Researcher: Which surface does this nanobody cover on its target, a PTS EIIB type-3 domain-containing protein from Vagococcus?

The target sequence is: MKKAILIYGPTPILFGIGNNKKLVKAVQTKINEEGLHWEFDFDSTESDPEAILKQGNALIVVLPTLELTFDKSLLPQDQLLQLSSLEYHQNDISRIIAFMKKN

The starting nanobody is: QVKLEESGGGSVQTGGSLRLTCAASGRTFIILYMGWFRQAPGKEREFVSGIDWRVGIPGYADSVKGRFTISRDNAKNTVDLQMNSLKPEDTAIYYCAAQAVVRRGGRLVIENYWGQGTQVTVSS

Co-folded model of the target and the binder:
């Protein structure tokens, strides 16, 4: 069972035009429908790259709001997926699922 | 580090229109989201409308869909809320809000900013 996480914080969500819970649910639903051997959950490390690395995550998904503030330099680049604003707004999880199928 | 200034509030009769404007200013910042919340007497502040700055995608509360239109001007760092078909229940203080990337102590962080509020009053 491989683990993937969504990096979303720590800044409080102010605007409701996106829904992090909707994204996580959509990925979890697709994992179950296709029988993928993955788990997908919210980050529990307060966006700490060293802690994220120590958790042994196989995929690290970063929200568009964090593109400039989340330090990706300490993480394996082939395990990072930076979501675009368009993907987020359209709830387009296709790149996440494709990664899980290939790995 | 970011200052938000609202304008355009006032009093109108039911069925009238108002246009609110909010301008963001300050030292180096990158807007992520900008929009409007409102607070009626005795109620909690609620989301009205917002726009994802980078892609220009708007969002609206169900109570205002079809009546309110949000737009942005990237060059001026402004957001406008055109409010049509106003009802007495739209009476509130309207607050501009923004979520922006700013520099704190040598690093970039995301912060939330609020305007002072502008009164909108809709009479029957």
């Amino acid at each position: 069972m491989k683990k993937a996480i969504l990096i979303y914080g720590p800044t409080p969500i102010l605007f409701g035009i996106g829904n992090n819970k909707k994204l996580v649910k959509a990925v979890q639903t697709k994992i179950n429908e296709e029988g993928l051997h993955w788990e997908f959950d919210f980050d529990s490390t307060e966006s700490d790259p060293e802690a994220i690395l120590k958790q042994g995550n196989a995929l690290i998904v970063v929200l568009p709001t964090l593109e400039l503030t989340f330090d990706k330099s300490l993480l394996p680049q082939d395990q990072l997926l930076q979501l675009s604003s368009l993907e987020y707004h359209q709830n387009d999880i296709s790149r996440i699922i494709a990664f899980m199928k290939k790995n | 580090q970011v200052k938000l200034e609202e304008s355009g509030g006032g009093s109108v009769q039911t069925g009238g229109s108002l246009r609110l404007t909010c301008a963001a200013s300050g030292r180096t910042f990158i807007i992520l989201y900008m929009g409007w919340f409102r607070q009626a007497p005795g109620k909690e502040r609620e989301f009205v409308s917002g726009i994802d700055w980078r892609v220009g995608i708007p969002g609206y509360a169900d109570s205002v869909k079809g009546r309110f239109t949000i737009s942005r001007d990237n060059a001026k760092n402004t957001v406008d809320l055109q409010m049509n078909s106003l009802k007495p229940e739209d009476t509130a203080i309207y607050y501009c809000a923004a979520q922006a990337v700013v520099r704190r102590g040598g690093r970039l962080v995301i912060e939330n900013y609020w305007g002072q509020g502008t009164q909108v009053t809709v009479s029957s």

Modeller: It covers a loop bearing target P12, L14 and F15, and helical stretches around target T65 to T69 and S85 to H89. Numbering is sequential along each chain, with no antibody scheme. All structures and binding outcomes here come from computation, not measurement.

Researcher: What does R54Q+A97I do to the nanobody?

Modeller: Predicted binding is weaker. In CDR2, R54 forms a salt bridge with target E67, whereas glutamine hydrogen-bonds to target S85. In CDR3, I97 packs against target L14 and F15, which alanine only grazes. Binder V101 shifts from target T69 to L68, and binder W114 loses target L14. The missing charge pair may matter, but the mutations aren't separated. The starting design remains the running best.

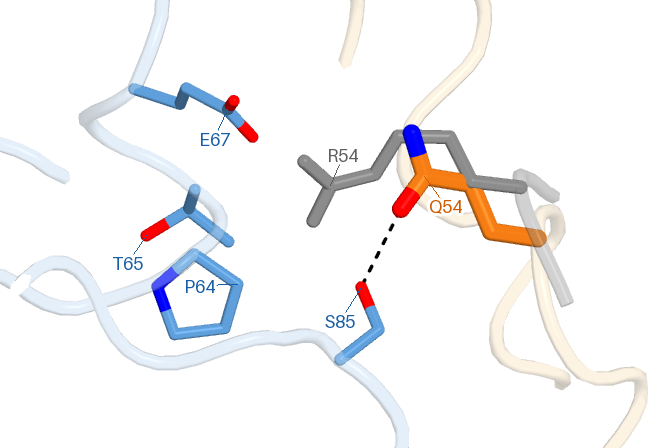
R54Q near target T65, E67 and S85, with the old side chain gray, the new one orange and target residues blue. Here and below, any dashes link polar atoms that lie close in one sampled model; the text follows the consensus of the predictions, so the two can differ.

Researcher: What about Y33L, in CDR1?

Modeller: It brings a large predicted loss. The tyrosine lies against target F15, I17 and T65, and with leucine the nanobody has no reliable placement. Leucine is hydrophobic too, but may lack the ring's reach and flat face.

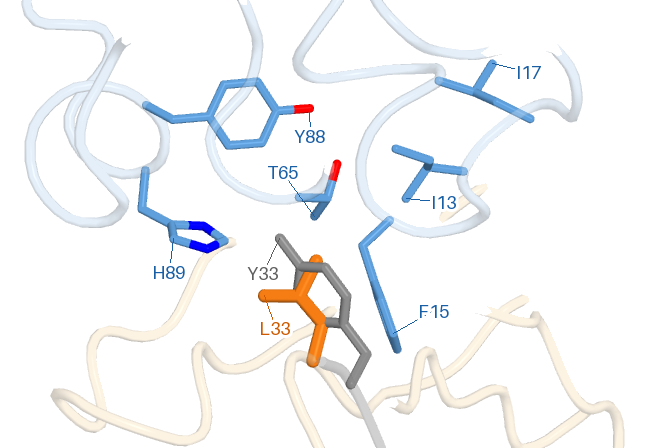
Y33L with target F15, I17, T65 and H89.

Researcher: And Y33A?

Modeller: Predicted binding is much weaker. A methyl group probably cannot span target F15, I17 and T65 as tyrosine does, and no dependable complex emerges.

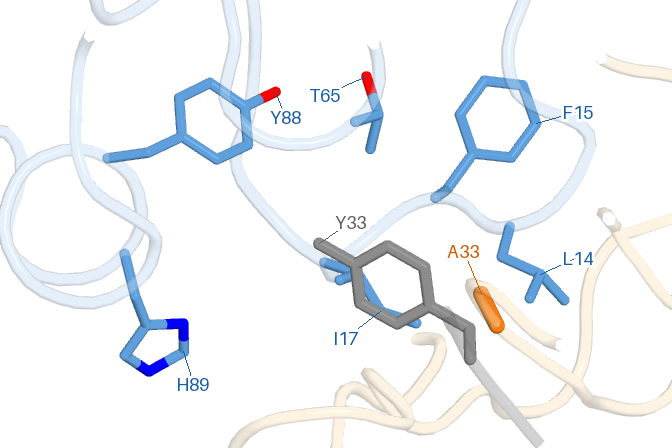
Y33A beside target F15, I17 and T65.

Researcher: How does D52G fare?

Modeller: It is predicted to destabilize the complex greatly. This CDR2 aspartate hydrogen-bonds to target H89 and packs against it. Glycine has no side chain to do either, and the binding position becomes uncertain.

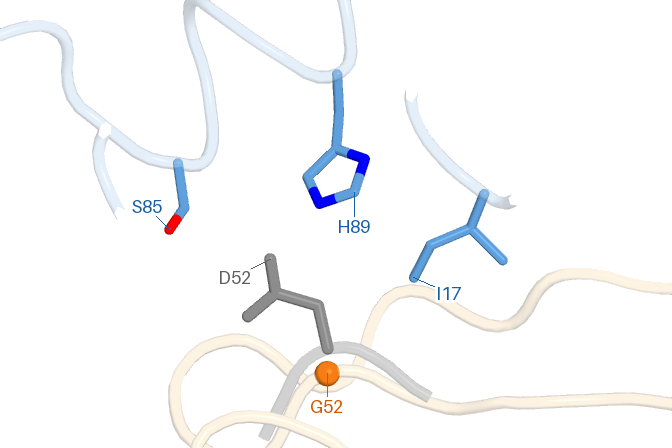
D52G laid onto the earlier design's pose, with target I17, S85 and H89.

Researcher: And D52I?

Modeller: A large predicted loss follows, without a clear docking arrangement. Isoleucine offers bulk but cannot hydrogen-bond to target H89 through its side chain. Together with the glycine result, that suggests the polar group matters.

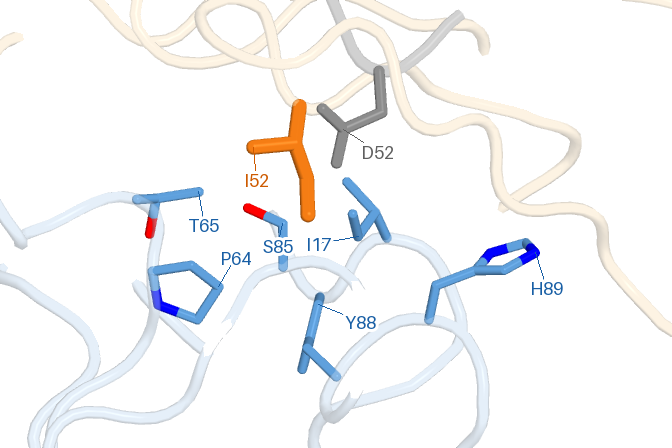
D52I among target T65, S85, Y88 and H89.

Researcher: What happens with Y33A+L108K?

Modeller: The pair is predicted to weaken binding sharply, and the model cannot settle on a pose. Besides removing the ring, it puts a charge where CDR3's L108 rests on target L68. Y33A alone already gives a large predicted loss, so the lysine's effect is unknown.

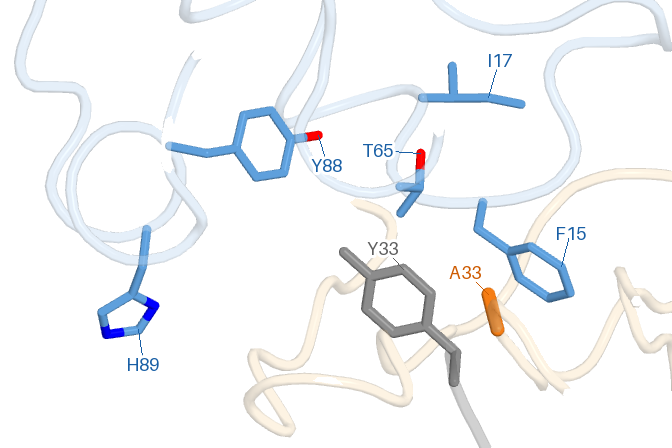
Y33A from this pair, with target F15, I17 and T65.

Researcher: What about R54D+I110P?

Modeller: Predicted binding is far weaker, with no trustworthy placement. Aspartate replaces the salt bridge to target E67 with a like charge. In CDR3, I110 packs against target T11 and T65, and its backbone hydrogen-bonds to T11. Proline has no amide hydrogen to donate and restricts the loop. Either mutation could be responsible.

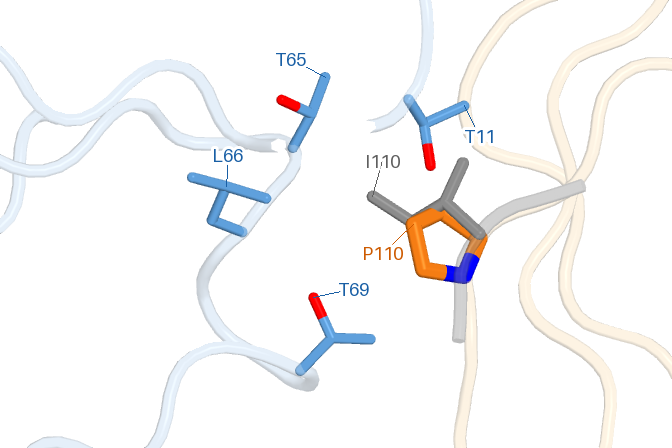
I110P near target T11, T65, L66 and T69.

Researcher: What does G56A+A100V do?

Modeller: It gives a predicted gain and becomes the running best. Neither position 56 in CDR2 nor 100 in CDR3 keeps steady contact with the target, before or after, so direct contacts don't explain this. The added bulk might steady the loops, but neither mutation can be credited alone.

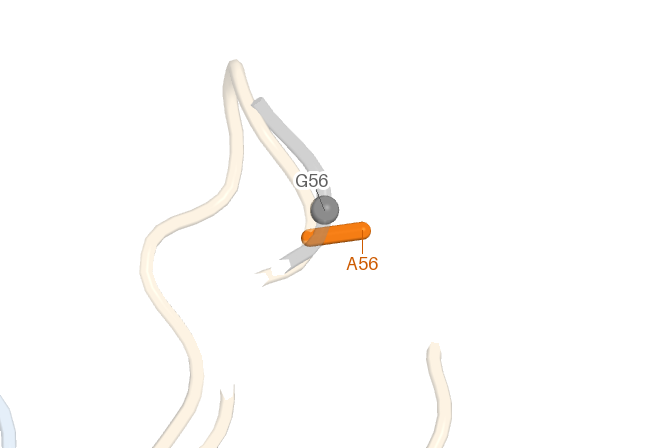
G56A, with no target residue close enough to be drawn.

Researcher: On that background, what about G59P?

Modeller: It is predicted to destabilize the complex severely. This CDR2 glycine only brushes target G16, yet the proline mutant has no convincing pose. Proline may forbid a backbone shape that glycine allows.

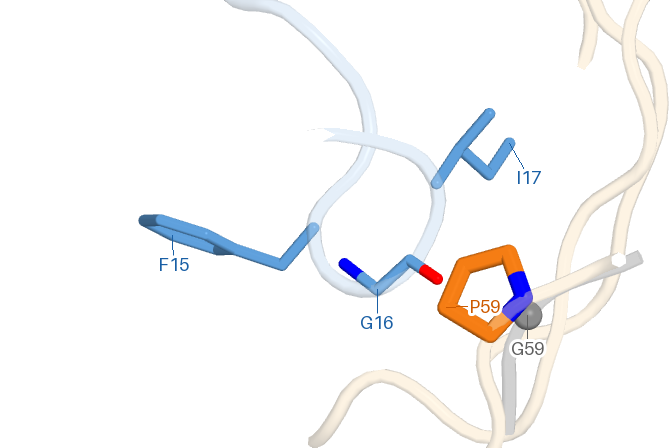
G59P laid onto the earlier design's pose, beside target F15, G16 and I17.

Researcher: And Y33R+G35V?

Modeller: The predicted loss is large, and the placement is unresolved. In the running best, Y33 packs against target I17 and T65, which may suit a flexible, charged arginine poorly. G35 in CDR1 has no steady target contact, though valine could crowd its neighbours. Their effects can't be separated.

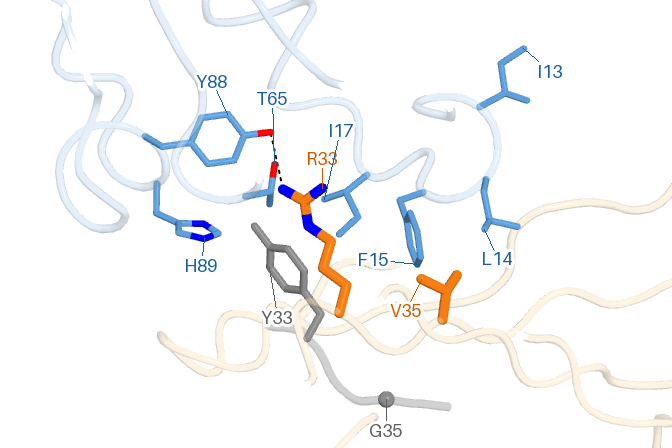
Y33R+G35V with target L14, F15, I17 and T65.

Researcher: How does Y33I+I110P compare?

Modeller: Predicted binding is much weaker, and no reliable complex forms in the model. The ring against target I17 and T65 becomes a shorter, branched chain, while proline replaces an isoleucine now resting on target T11 and T69. Both could disturb packing, and I110P never appears alone.

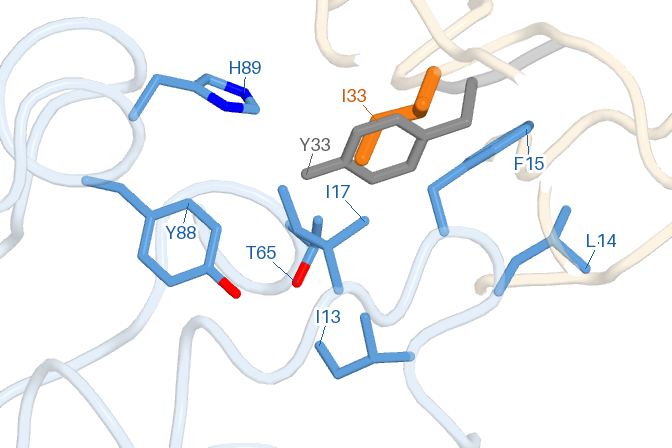
Y33I near target F15, I17, T65 and Y88.

Researcher: What about I51Y+V101I?

Modeller: Together they are predicted to weaken binding greatly, leaving the pose in doubt. I51 in CDR2 hardly reaches target I17, while V101 in CDR3 packs against target T69. Both side chains grow, so crowding is plausible at either site.

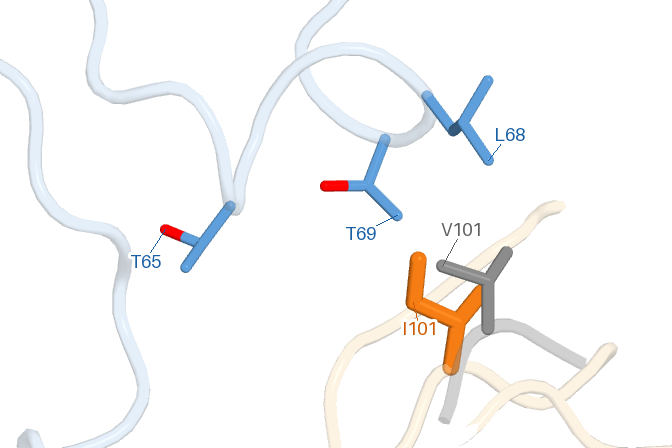
V101I beside target T65, L68 and T69.

Researcher: And I51N+Q99M?

Modeller: This is a large predicted loss, with no dependable placement. In CDR3, Q99 hydrogen-bonds to the backbone of target P12, which methionine cannot reproduce. Position 51, only glancing off target I17, turns polar and might support CDR2 less well. Either could explain the result.

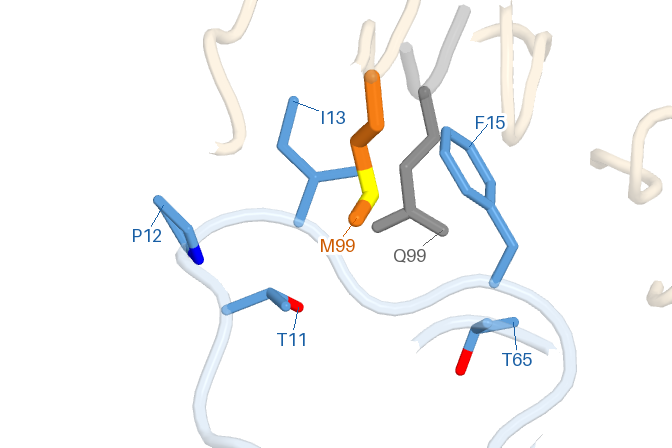
Q99M near target T11, P12, I13 and F15.

Researcher: What does G50N do?

Modeller: It is predicted to strengthen binding. The CDR2 glycine scarcely meets target I17, whereas asparagine packs against target F15, and binder A97 gains packing on target L14. A modest side chain seems to fill spare room beside this hydrophobic loop. The mutant becomes the running best, keeping G56A+A100V.

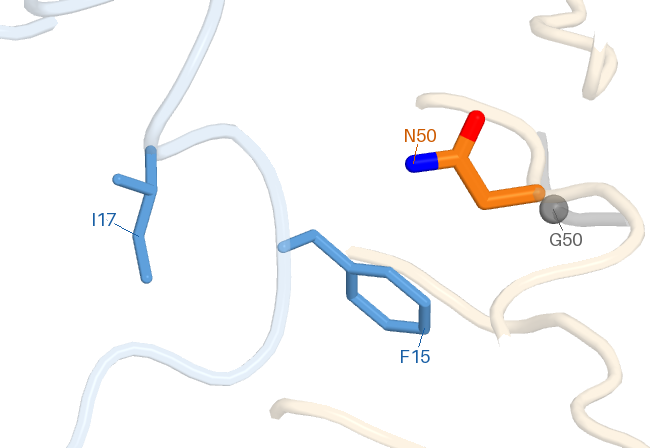
G50N next to target F15 and I17.

Researcher: What about Y33E+I57V?

Modeller: Predicted binding is weaker. Y33 now packs against target F15, T65 and H89 and hydrogen-bonds to H89, but glutamate keeps only F15. Binder D52 also loses a hydrogen bond it has to target S85. In CDR2, V57 touches target H89 just as isoleucine does. The contacts point toward position 33, though the pair doesn't isolate it.

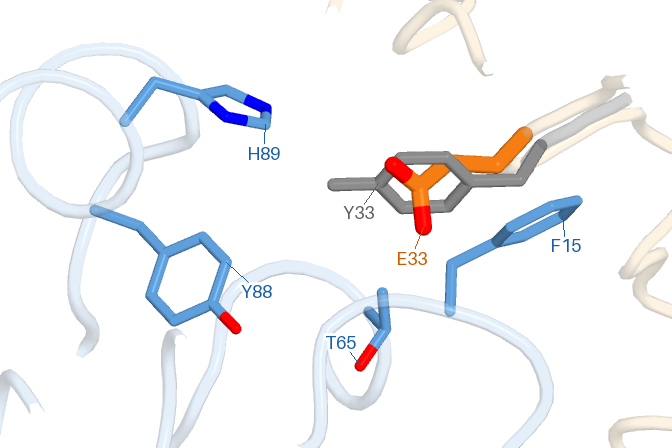
Y33E with target F15, T65, Y88 and H89.

Researcher: And I57S?

Modeller: It is predicted to destabilize the complex. Serine still sits against target H89, so no lost partner explains the result. Isoleucine's larger nonpolar surface may cover the histidine ring better. The running best keeps I57.

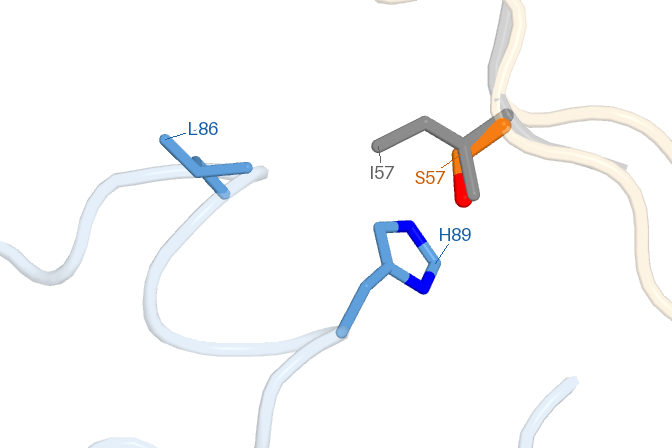
I57S beside target L86 and H89.

Researcher: Which design comes out best overall?

Modeller: The one carrying G50N+G56A+A100V. Its predicted binding is stronger than the starting nanobody's, though the modelled interface is only moderately confident.

Its sequence is: QVKLEESGGGSVQTGGSLRLTCAASGRTFIILYMGWFRQAPGKEREFVSNIDWRVAIPGYADSVKGRFTISRDNAKNTVDLQMNSLKPEDTAIYYCAAQVVVRRGGRLVIENYWGQGTQVTVSS

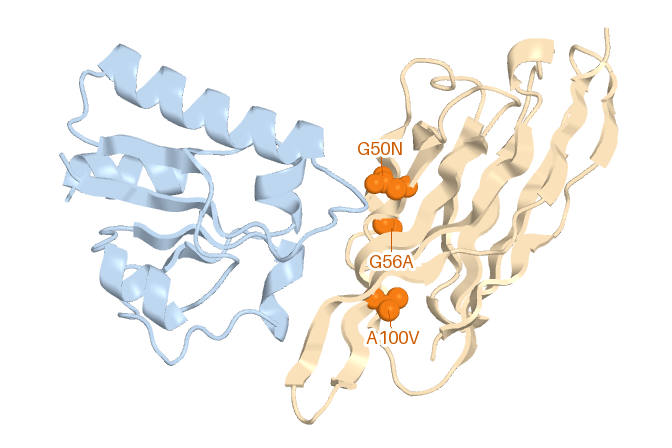
The final complex, with the target pale blue, the binder pale orange and the side chains that differ from the start as orange spheres.

Researcher: So what does this target want from a binder?

Modeller: The predictions favor close, largely nonpolar cover for target L14 and F15, supplied by binder F37, F47, A97, N112 and W114, with asparagine preferred over glycine at 50. They favor tyrosine at binder 33, bridging target F15, T65 and H89, since every mutant replacing it loses predicted binding. Around target S85 and H89, they favor a hydrogen-bonding aspartate at binder 52 and a sizeable hydrophobic side chain at 57.

Binder R54 pairing with target E67, and V101 and I110 against target T69, look worth keeping, though that evidence comes only from paired mutations. The same caution applies to keeping binder I51 and Q99, and to the gain from A56 with V100. The predictions argue against removing the ring at 33, the polar group at 52 or the bulk at 57, and against proline at 59 and possibly 110.